The target is a bacterial transcriptional regulator of the MarR family, whose members typically bind DNA as dimers. The modelled site is a largely helical surface on which lysines lie among hydrophobic and polar side chains, and the binder is a nanobody (VHH). All structures and binding effects here are computed rather than measured, and may be mistaken.

Target sequence: MELDNCINYLLSTSQNRVFKHFKSLLSPYNITPAEYGVLNCLINSNLNTPKAIGNTLNLEPSTISGILDKMSKKDLITRQTDNENRRTVLINSTNKAKDLWPTLEKKAYQLNNHYFANLTNEETVVFKKILLKINKTTF

Starting nanobody: QVQLQESGGGLVQAGGSLRLSCKASGIFLRNYIVTWYRQAPGKERELVALIDEEGKTATVDSVKGRFTISRDNVQNTVYLEMNNLKPEDTAVYYCNAESVSLRADYWGQGTQVTVSS

Predicted starting complex, target first:
């Protein structure tokens, strides 16, 4: 099978290009794409545990823990033990993160607009549907 | 509990019109890609039309210009407007709501559309 026919090659090269672009858009604000994802969970989805955030972002527990540690050192999040369940850690965004969020969200829209500009509305929707199907295919 | 309820099916003569509705409870459809599928007797289920979270739409070529998908966020309902119906449009029509981040794939039970010649 030639590389241009390999689904793994097509997806990985496309993802790498989009990822590098998003990273460059966020770097002036000292935010990584992963940290953007965490803030999105906290602000838009009200997901406030490491497990819920990790599951949504499809990240291993050790990976999400490391990301949260770095974000805490950047004063983007705080940790708090749940008063009702002391074995549960709650994650909150800081005022610094909330103040920065509208700017970061604009960069995410800029990224989407850049790659969808050469697609019709129909192509954009079908593309999203195809990615949904891939994500639901079991192995 | 999440439920999708299709309605608006029935018997119609060729050239007629129907509007199907997919009303949701337990979720807000604006957060999902919503797809209408149909399945004729003895055939595989096929995609008919879809609408994404931003309101962008797609329809298959066989129904393009005749079917229109839309969403009403206040009623939490997605519609399929079907005009100039043909006997080959006869099928059970299903509503589906999907999201990767919400890990969701919800289906309605379907509504029968029968187009007589």
């Amino acid at each position: 099978m030639e590389l241009d026919n390999c689904i793994n090659y097509l997806l990985s090269t496309s993802q790498n290009r989009v990822f590098k672009h998003f990273k460059s858009l966020l770097s002036p604000y000292n935010i990584t794409p992963a940290e953007y994802g965490v803030l999105n969970c906290l602000i838009n989805s009200n997901l406030n545990t490491p497990k819920a955030i990790g599951n949504t972002l499809n990240l291993e527990p050790s990976t999400i823990s490391g990301i949260l540690d770095k974000m805490s050192k950047k004063d983007l999040i705080t940790r708090q033990t749940d008063n009702e369940n002391r074995r549960t850690v709650l994650i909150n965004s800081t005022n610094k993160a909330k103040d920065l969020w509208p700017t970061l969200e604009k960069k995410a829209y800029q990224l989407n607009n850049h790659y969808f500009a050469n697609l019709t509305n129909e192509e954009t929707v079908v593309f999203k549907k195809i990615l949904l199907k891939i994500n639901k295919t079991t192995f | 509990q999440v439920q999708l309820q299709e309605s608006g099916g029935g018997l119609v003569q060729a050239g007629g019109s129907l509007r199907l509705s997919c009303k949701a409870s337990g979720i807000f459809l604006r957060n999902y890609i919503v797809t209408w599928y149909r399945q004729a007797p003895g055939k595989e289920r096929e995609l008919v039309a879809l609408i994404d979270e931003e309101g962008k739409t797609a329809t298959v070529d066989s129904v393009k210009g005749r079917f229109t998908i839309s969403r009403d966020n206040v009623q939490n309902t997605v519609y399929l407007e079907m005009n100039n119906l043909k006997p080959e449009d006869t099928a059970v029509y299903y509503c589906n709501a999907e999201s990767v981040s919400l890990r969701a794939d919800y289906w309605g039970q379907g509504t029968q559309v029968t187009v007589s010649s």

Numbering is sequential along each chain and follows no antibody scheme. The site comprises target T56, N121, E122, T124, V125, V126, K128, K129, L132, N135 and K136. Initially, binder D52 and E54 form salt bridges with target K128, while binder T35, Y37 and E98 bond to target K129. Each candidate is made from, and compared with, the current lead, at first the starting nanobody. Mutations always refer to the binder.

## Candidate 1

A104S+D105E, in CDR3, has a strongly negative predicted effect. A104 has no persistent target contact, whereas D105 rests against target K136. The variant cannot be placed reliably, so its contacts offer no explanation and neither mutation can be singled out.

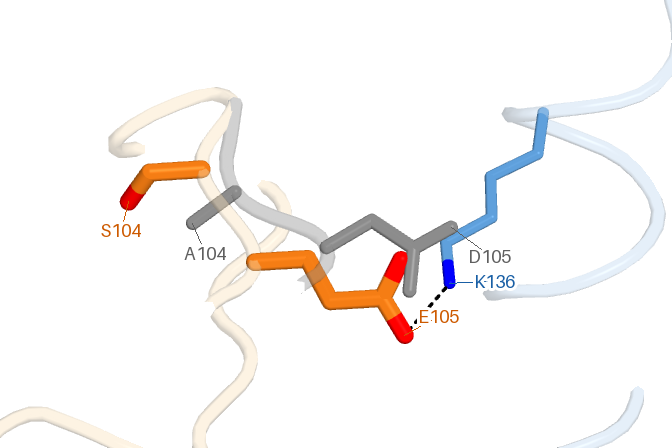
A104S+D105E near target K136, with old side chains gray, new ones orange and target residues blue. In every panel, a dashed line is a polar contact in that particular model; a bond that most other predictions lack is treated as absent in the text.

## Candidate 2

The CDR2 pair D52Y+K56L is far inferior by the score. D52 touches target V125 and pairs with K128, while binder K56 lies against target N121 and T124. No dependable binding mode emerges; replacing a charge partner with a bulky ring is one possible cause.

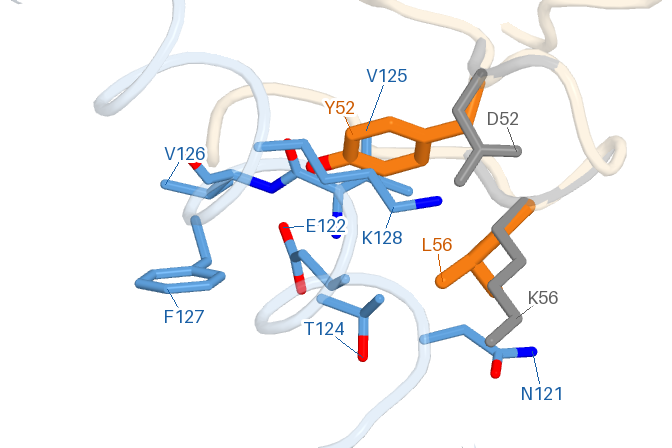
D52Y+K56L laid onto the earlier pose, near target N121, T124, V125 and K128.

## Candidate 3

For L50Y in CDR2, the predicted effect is negative. Leucine contacts target V125 and K129, but tyrosine retains only V125, and binder A58 loses its own contact with that valine. The larger ring probably fits this space less well.

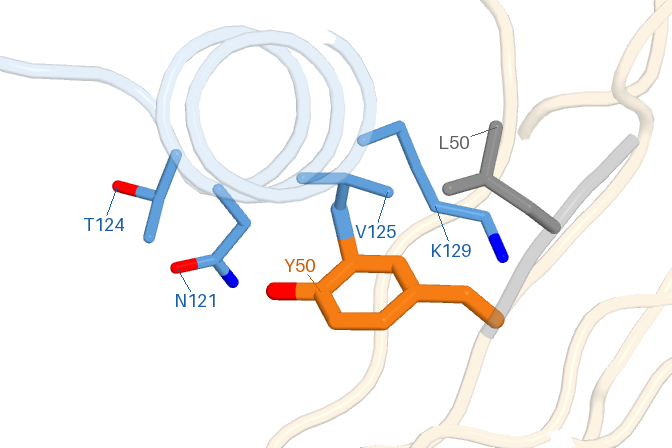
L50Y with target N121, T124, V125 and K129.

## Candidate 4

I33G+E53I is much inferior by the score. In CDR1, I33 lies against target K128 and L132, while E53 in CDR2 only grazes K128. The variant's placement is uncertain, although glycine plausibly removes useful hydrophobic contact by leaving no side chain.

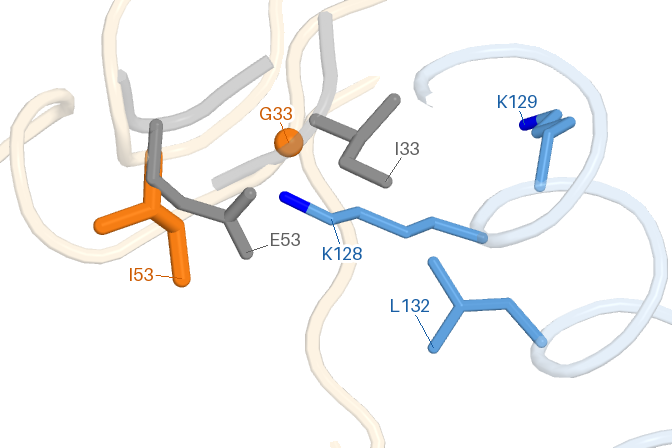
I33G+E53I near target K128, K129 and L132.

## Candidate 5

With L102R in CDR3, the predicted effect is positive, and this candidate becomes the current lead. Neither leucine nor arginine holds a lasting contact with the target, so the interface does not explain the gain.

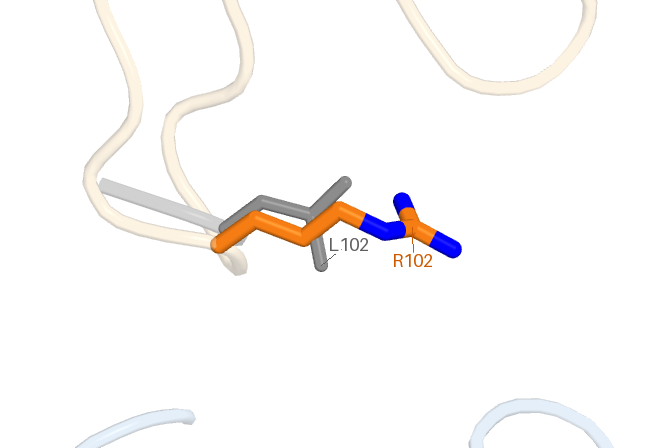
L102R, with no target residue near enough to be drawn.

## Candidate 6

D52H+E54K+E98M has a large negative predicted effect. It removes the salt bridges from D52 and E54 in CDR2 to target K128, and from E98 in CDR3 to target K129 and K136. In a shifted pose, H52 skims target N121, K54 hydrogen-bonds to target Y109, and M98 lies against target K128, K129 and L132.

Binder T35 and Y37 also lose their hydrogen bonds to K129. Nonpolar contact apparently cannot replace this network of bonds around the lysines.

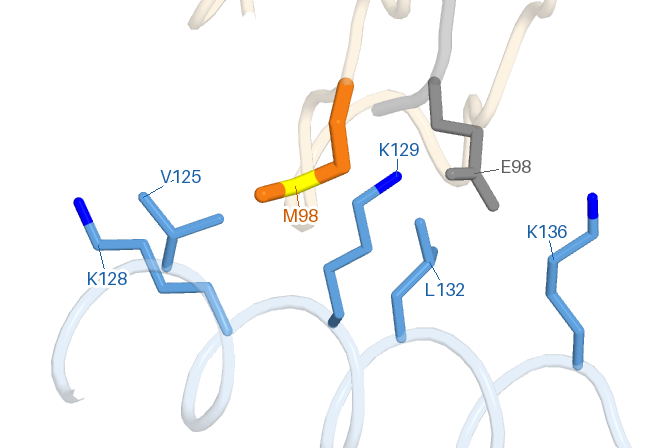
E98M with target V125, K128, K129, L132 and K136.

## Candidate 7

T57N+V100F is superior by the score and is carried forward. Position 57 in CDR2 only brushes target N121, E122 and V125 with either side chain. In CDR3, F100 keeps valine's contacts with target L132 and N135 and adds L131, while binder E53 gains a salt bridge to target K128. Broader hydrophobic coverage may help, but the mutations are not tested separately.

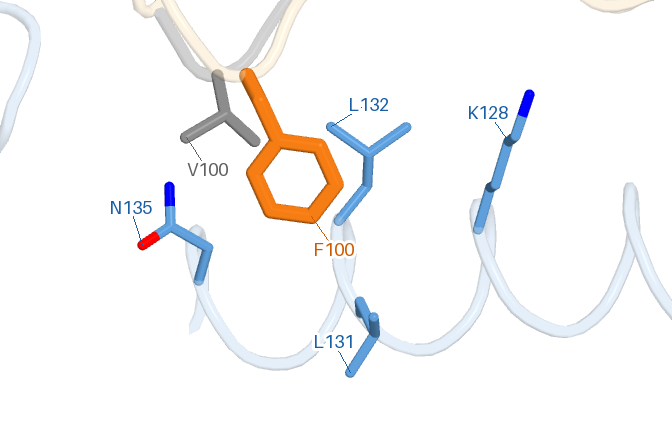
V100F with target K128, L131, L132 and N135.

## Candidate 8

The predicted effect of I33V+D105A is strongly negative. The shorter V33 touches target L132, where isoleucine touches K128 in the current lead. D105 forms a salt bridge with target K136, which alanine scarcely reaches. Both the reduced reach and the lost charge could contribute.

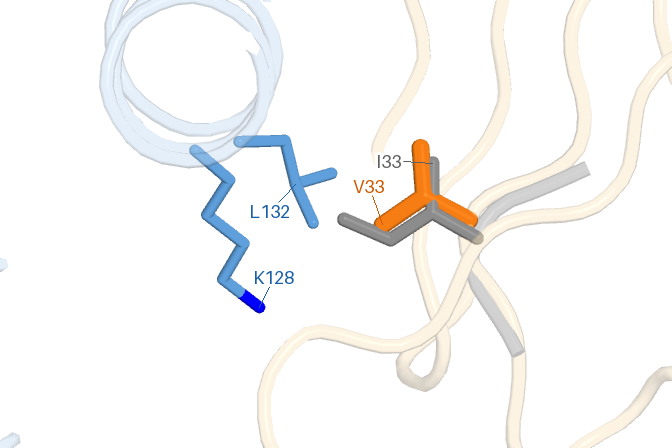
I33V with target K128 and L132.

## Candidate 9

By the score, I33R+T35R+E98Y is far inferior. It replaces the contact of I33 with target K128, the CDR1 hydrogen bond from T35 to target K129, and the salt bridges of E98. No reliable complex is obtained, but adding arginines and removing an acid beside these lysines would be expected to cause repulsion.

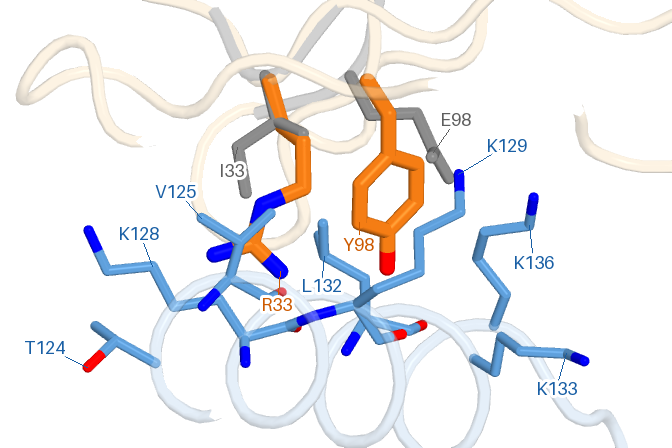
E98Y and I33R laid onto the earlier pose, near target K128, K129, L132 and K136.

## Candidate 10

K56Y+F100R has a sharply negative predicted effect. Binder K56 contacts target N121 and T124, and F100 covers target L131, L132 and N135. The new contacts cannot be established with confidence, though a charged arginine seems poorly suited to the leucines.

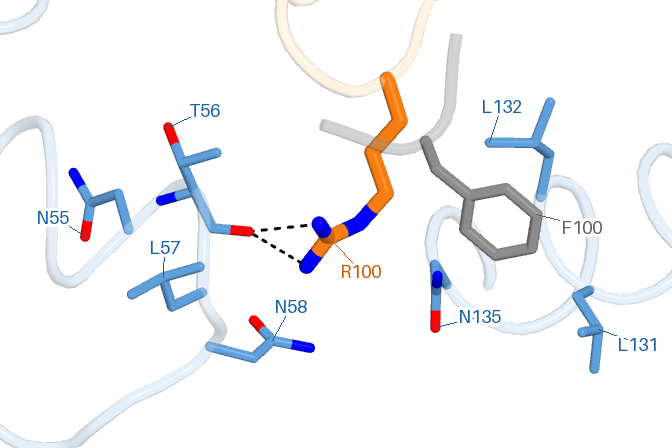
F100R near target L131, L132 and N135.

## Candidate 11

E53Q+K56N+R103N proves superior by the score and becomes the current lead. Q53 gives up the salt bridge to target K128 and merely grazes it, while N56 preserves the contacts with target N121 and T124. In CDR3, N103 loses arginine's hydrogen bond to the backbone of target N55.

Binder E98 gains closer contact with target K136. Less positive charge near a lysine-rich site might outweigh the lost bonds, but no single mutation can be credited.

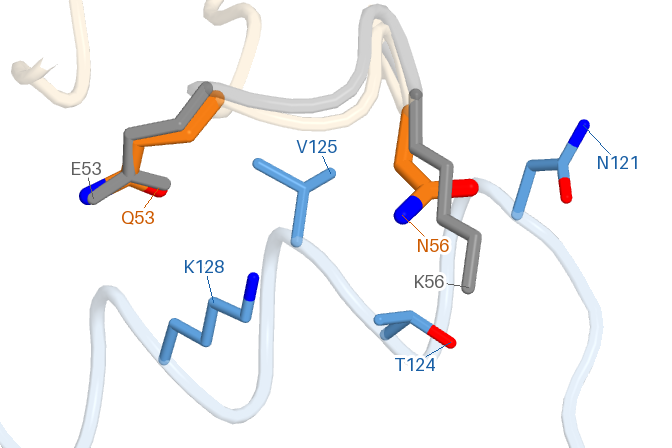
K56N and E53Q with target N121, T124, V125 and K128.

## Candidate 12

For D105E alone, the predicted effect is neutral, and aspartate stays. Glutamate keeps the salt bridge to target K136, although both it and binder E98 lose their packing against that lysine. Either acid seems adequate, which suggests that the loss in candidate 1 involves A104S or the different sequence background.

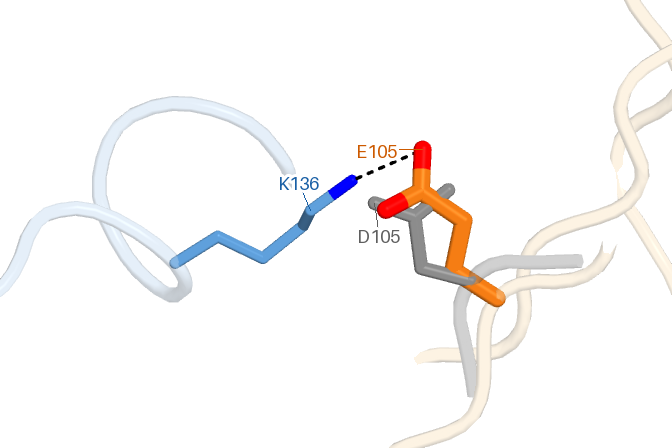
D105E with target K136.

## Candidate 13

I33L+F100L has a positive predicted effect, and both mutations are retained. L33 keeps isoleucine's contacts with target K128 and L132 and adds K129. L100 touches only target N135, relinquishing L131 and L132. Leucine at 33 may fit the lysines' hydrocarbon stems better, and an aromatic ring at 100 appears dispensable.

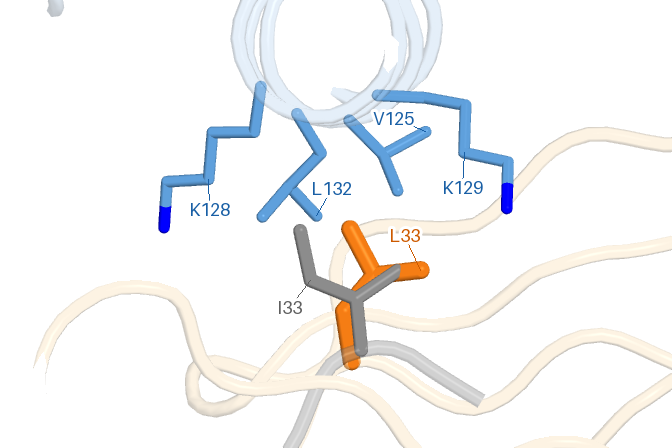
I33L with target V125, K128, K129 and L132.

## Candidate 14

N56M+A58I, in CDR2, is markedly inferior by the score. Position 56 exchanges target N121 for V125 while keeping T124, and position 58 moves from target E122 to N121 and V125. Binder E54 gains a hydrogen bond to target Y109, but L33 loses target L132, and D52 no longer sits snugly against V125 and K128. The added bulk may displace the loop.

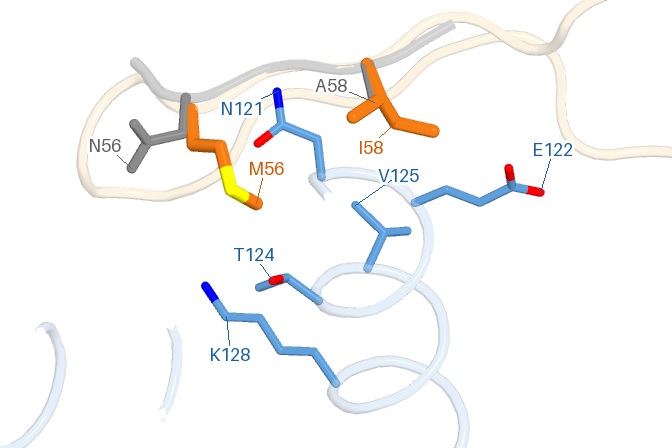
N56M+A58I near target N121, E122, T124 and V125, with the old binder laid onto the new pose.

## Candidate 15

The predicted effect of D52S is negative. Serine still touches target V125 but loses the salt bridge and packing with K128. Binder Q53 and E54 form new bonds to that lysine, while E98 and D105 loosen against target K136. Neighbouring residues apparently cannot fully stand in for an acid at 52.

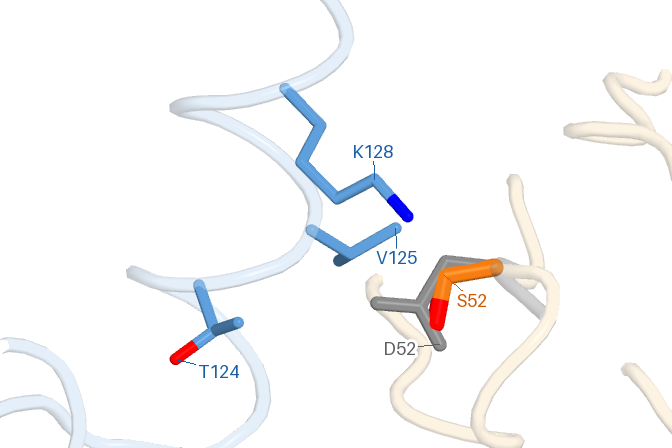
D52S with target T124, V125 and K128.

## Candidate 16

E98Q+D105S is inferior by the score, and by a wide margin. Q98 still touches target L132, but offers only a hydrogen bond to K129 in place of salt bridges to K129 and K136. S105 disengages from K136. Binder L47 and L100 gain contacts with target K129 and L132, respectively, yet the lost charges seem to matter more.

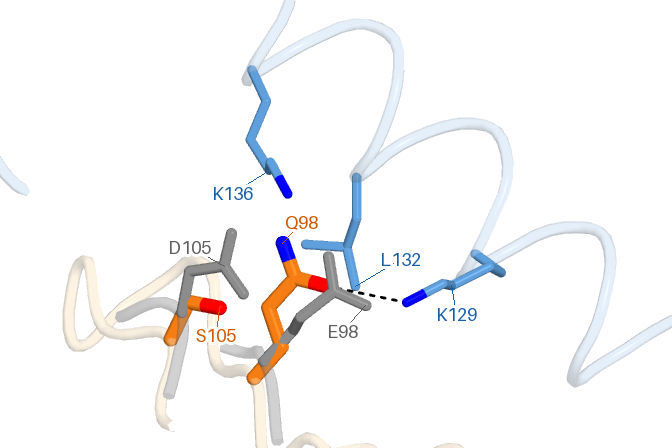
E98Q+D105S with target K129, L132 and K136.

## Candidate 17

L100R has a negative predicted effect. Arginine contacts target N135 just as leucine does, but binder E98 loses its packing against target K136. Positive charge may be unfavorable so near that lysine, consistent with candidate 10.

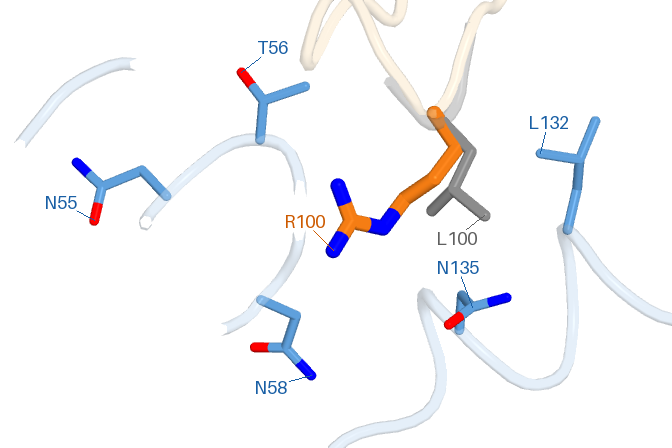
L100R near target N55, T56, L132 and N135.

## Candidate 18

For T35D+L50F, the predicted effect is strongly negative. D35 turns the hydrogen bond to target K129 into a salt bridge, and F50 adds target V126 to its contacts with V125 and K129. Binder L47 also meets K129. These gains do not explain the result; the ring may fit poorly, as with L50Y, or burying another acid near binder E98 may be costly.

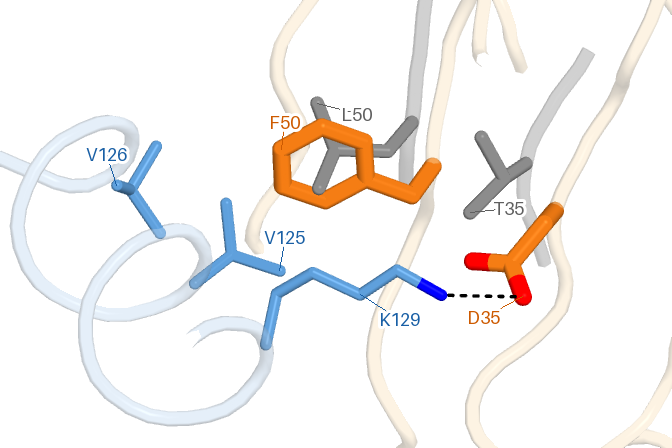
T35D+L50F with target V125, V126 and K129.

## The final design and the target's preferences

The best design is candidate 13, which carries I33L+E53Q+K56N+T57N+V100L+L102R+R103N relative to the start. It is far superior to the starting nanobody by the score, and its interface is predicted with confidence.

Final sequence: QVQLQESGGGLVQAGGSLRLSCKASGIFLRNYLVTWYRQAPGKERELVALIDQEGNNATVDSVKGRFTISRDNVQNTVYLEMNNLKPEDTAVYYCNAESLSRNADYWGQGTQVTVSS

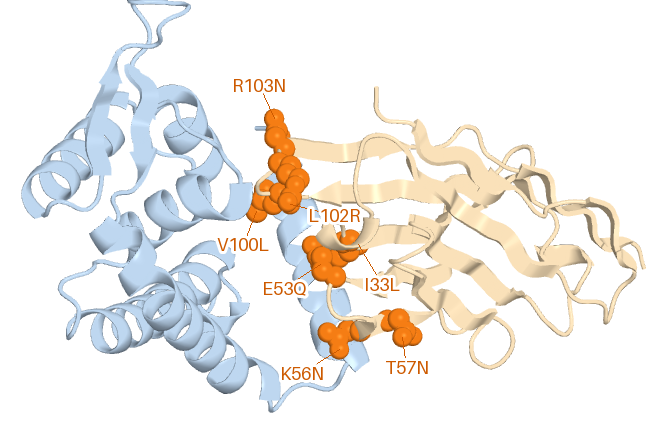
The final complex, with the target pale blue, the binder pale orange and side chains that differ from the start as orange spheres.

The predictions favor well-placed acids facing the target's lysines: binder D52 for K128, E98 for K129 and K136, and aspartate or glutamate at 105 for K136. Binder T35 and framework Y37 add neutral hydrogen bonds to K129, and framework K64 pairs with target E122, although Y37 and K64 are never varied.

Around these bonds, the predictions favor moderately sized side chains: leucine at binder position 33 against target K128, K129 and L132, leucine at 50 against V125 and K129, and an uncharged hydrophobic residue at 100 beside N135. Compact N56 and A58 suit target N121, T124 and E122. The changes to avoid, several tested only in combination, are removing the acids at 52, 98 or 105, shrinking position 33, placing arginine at 33, 35 or 100, and adding bulk at 50, 56 or 58.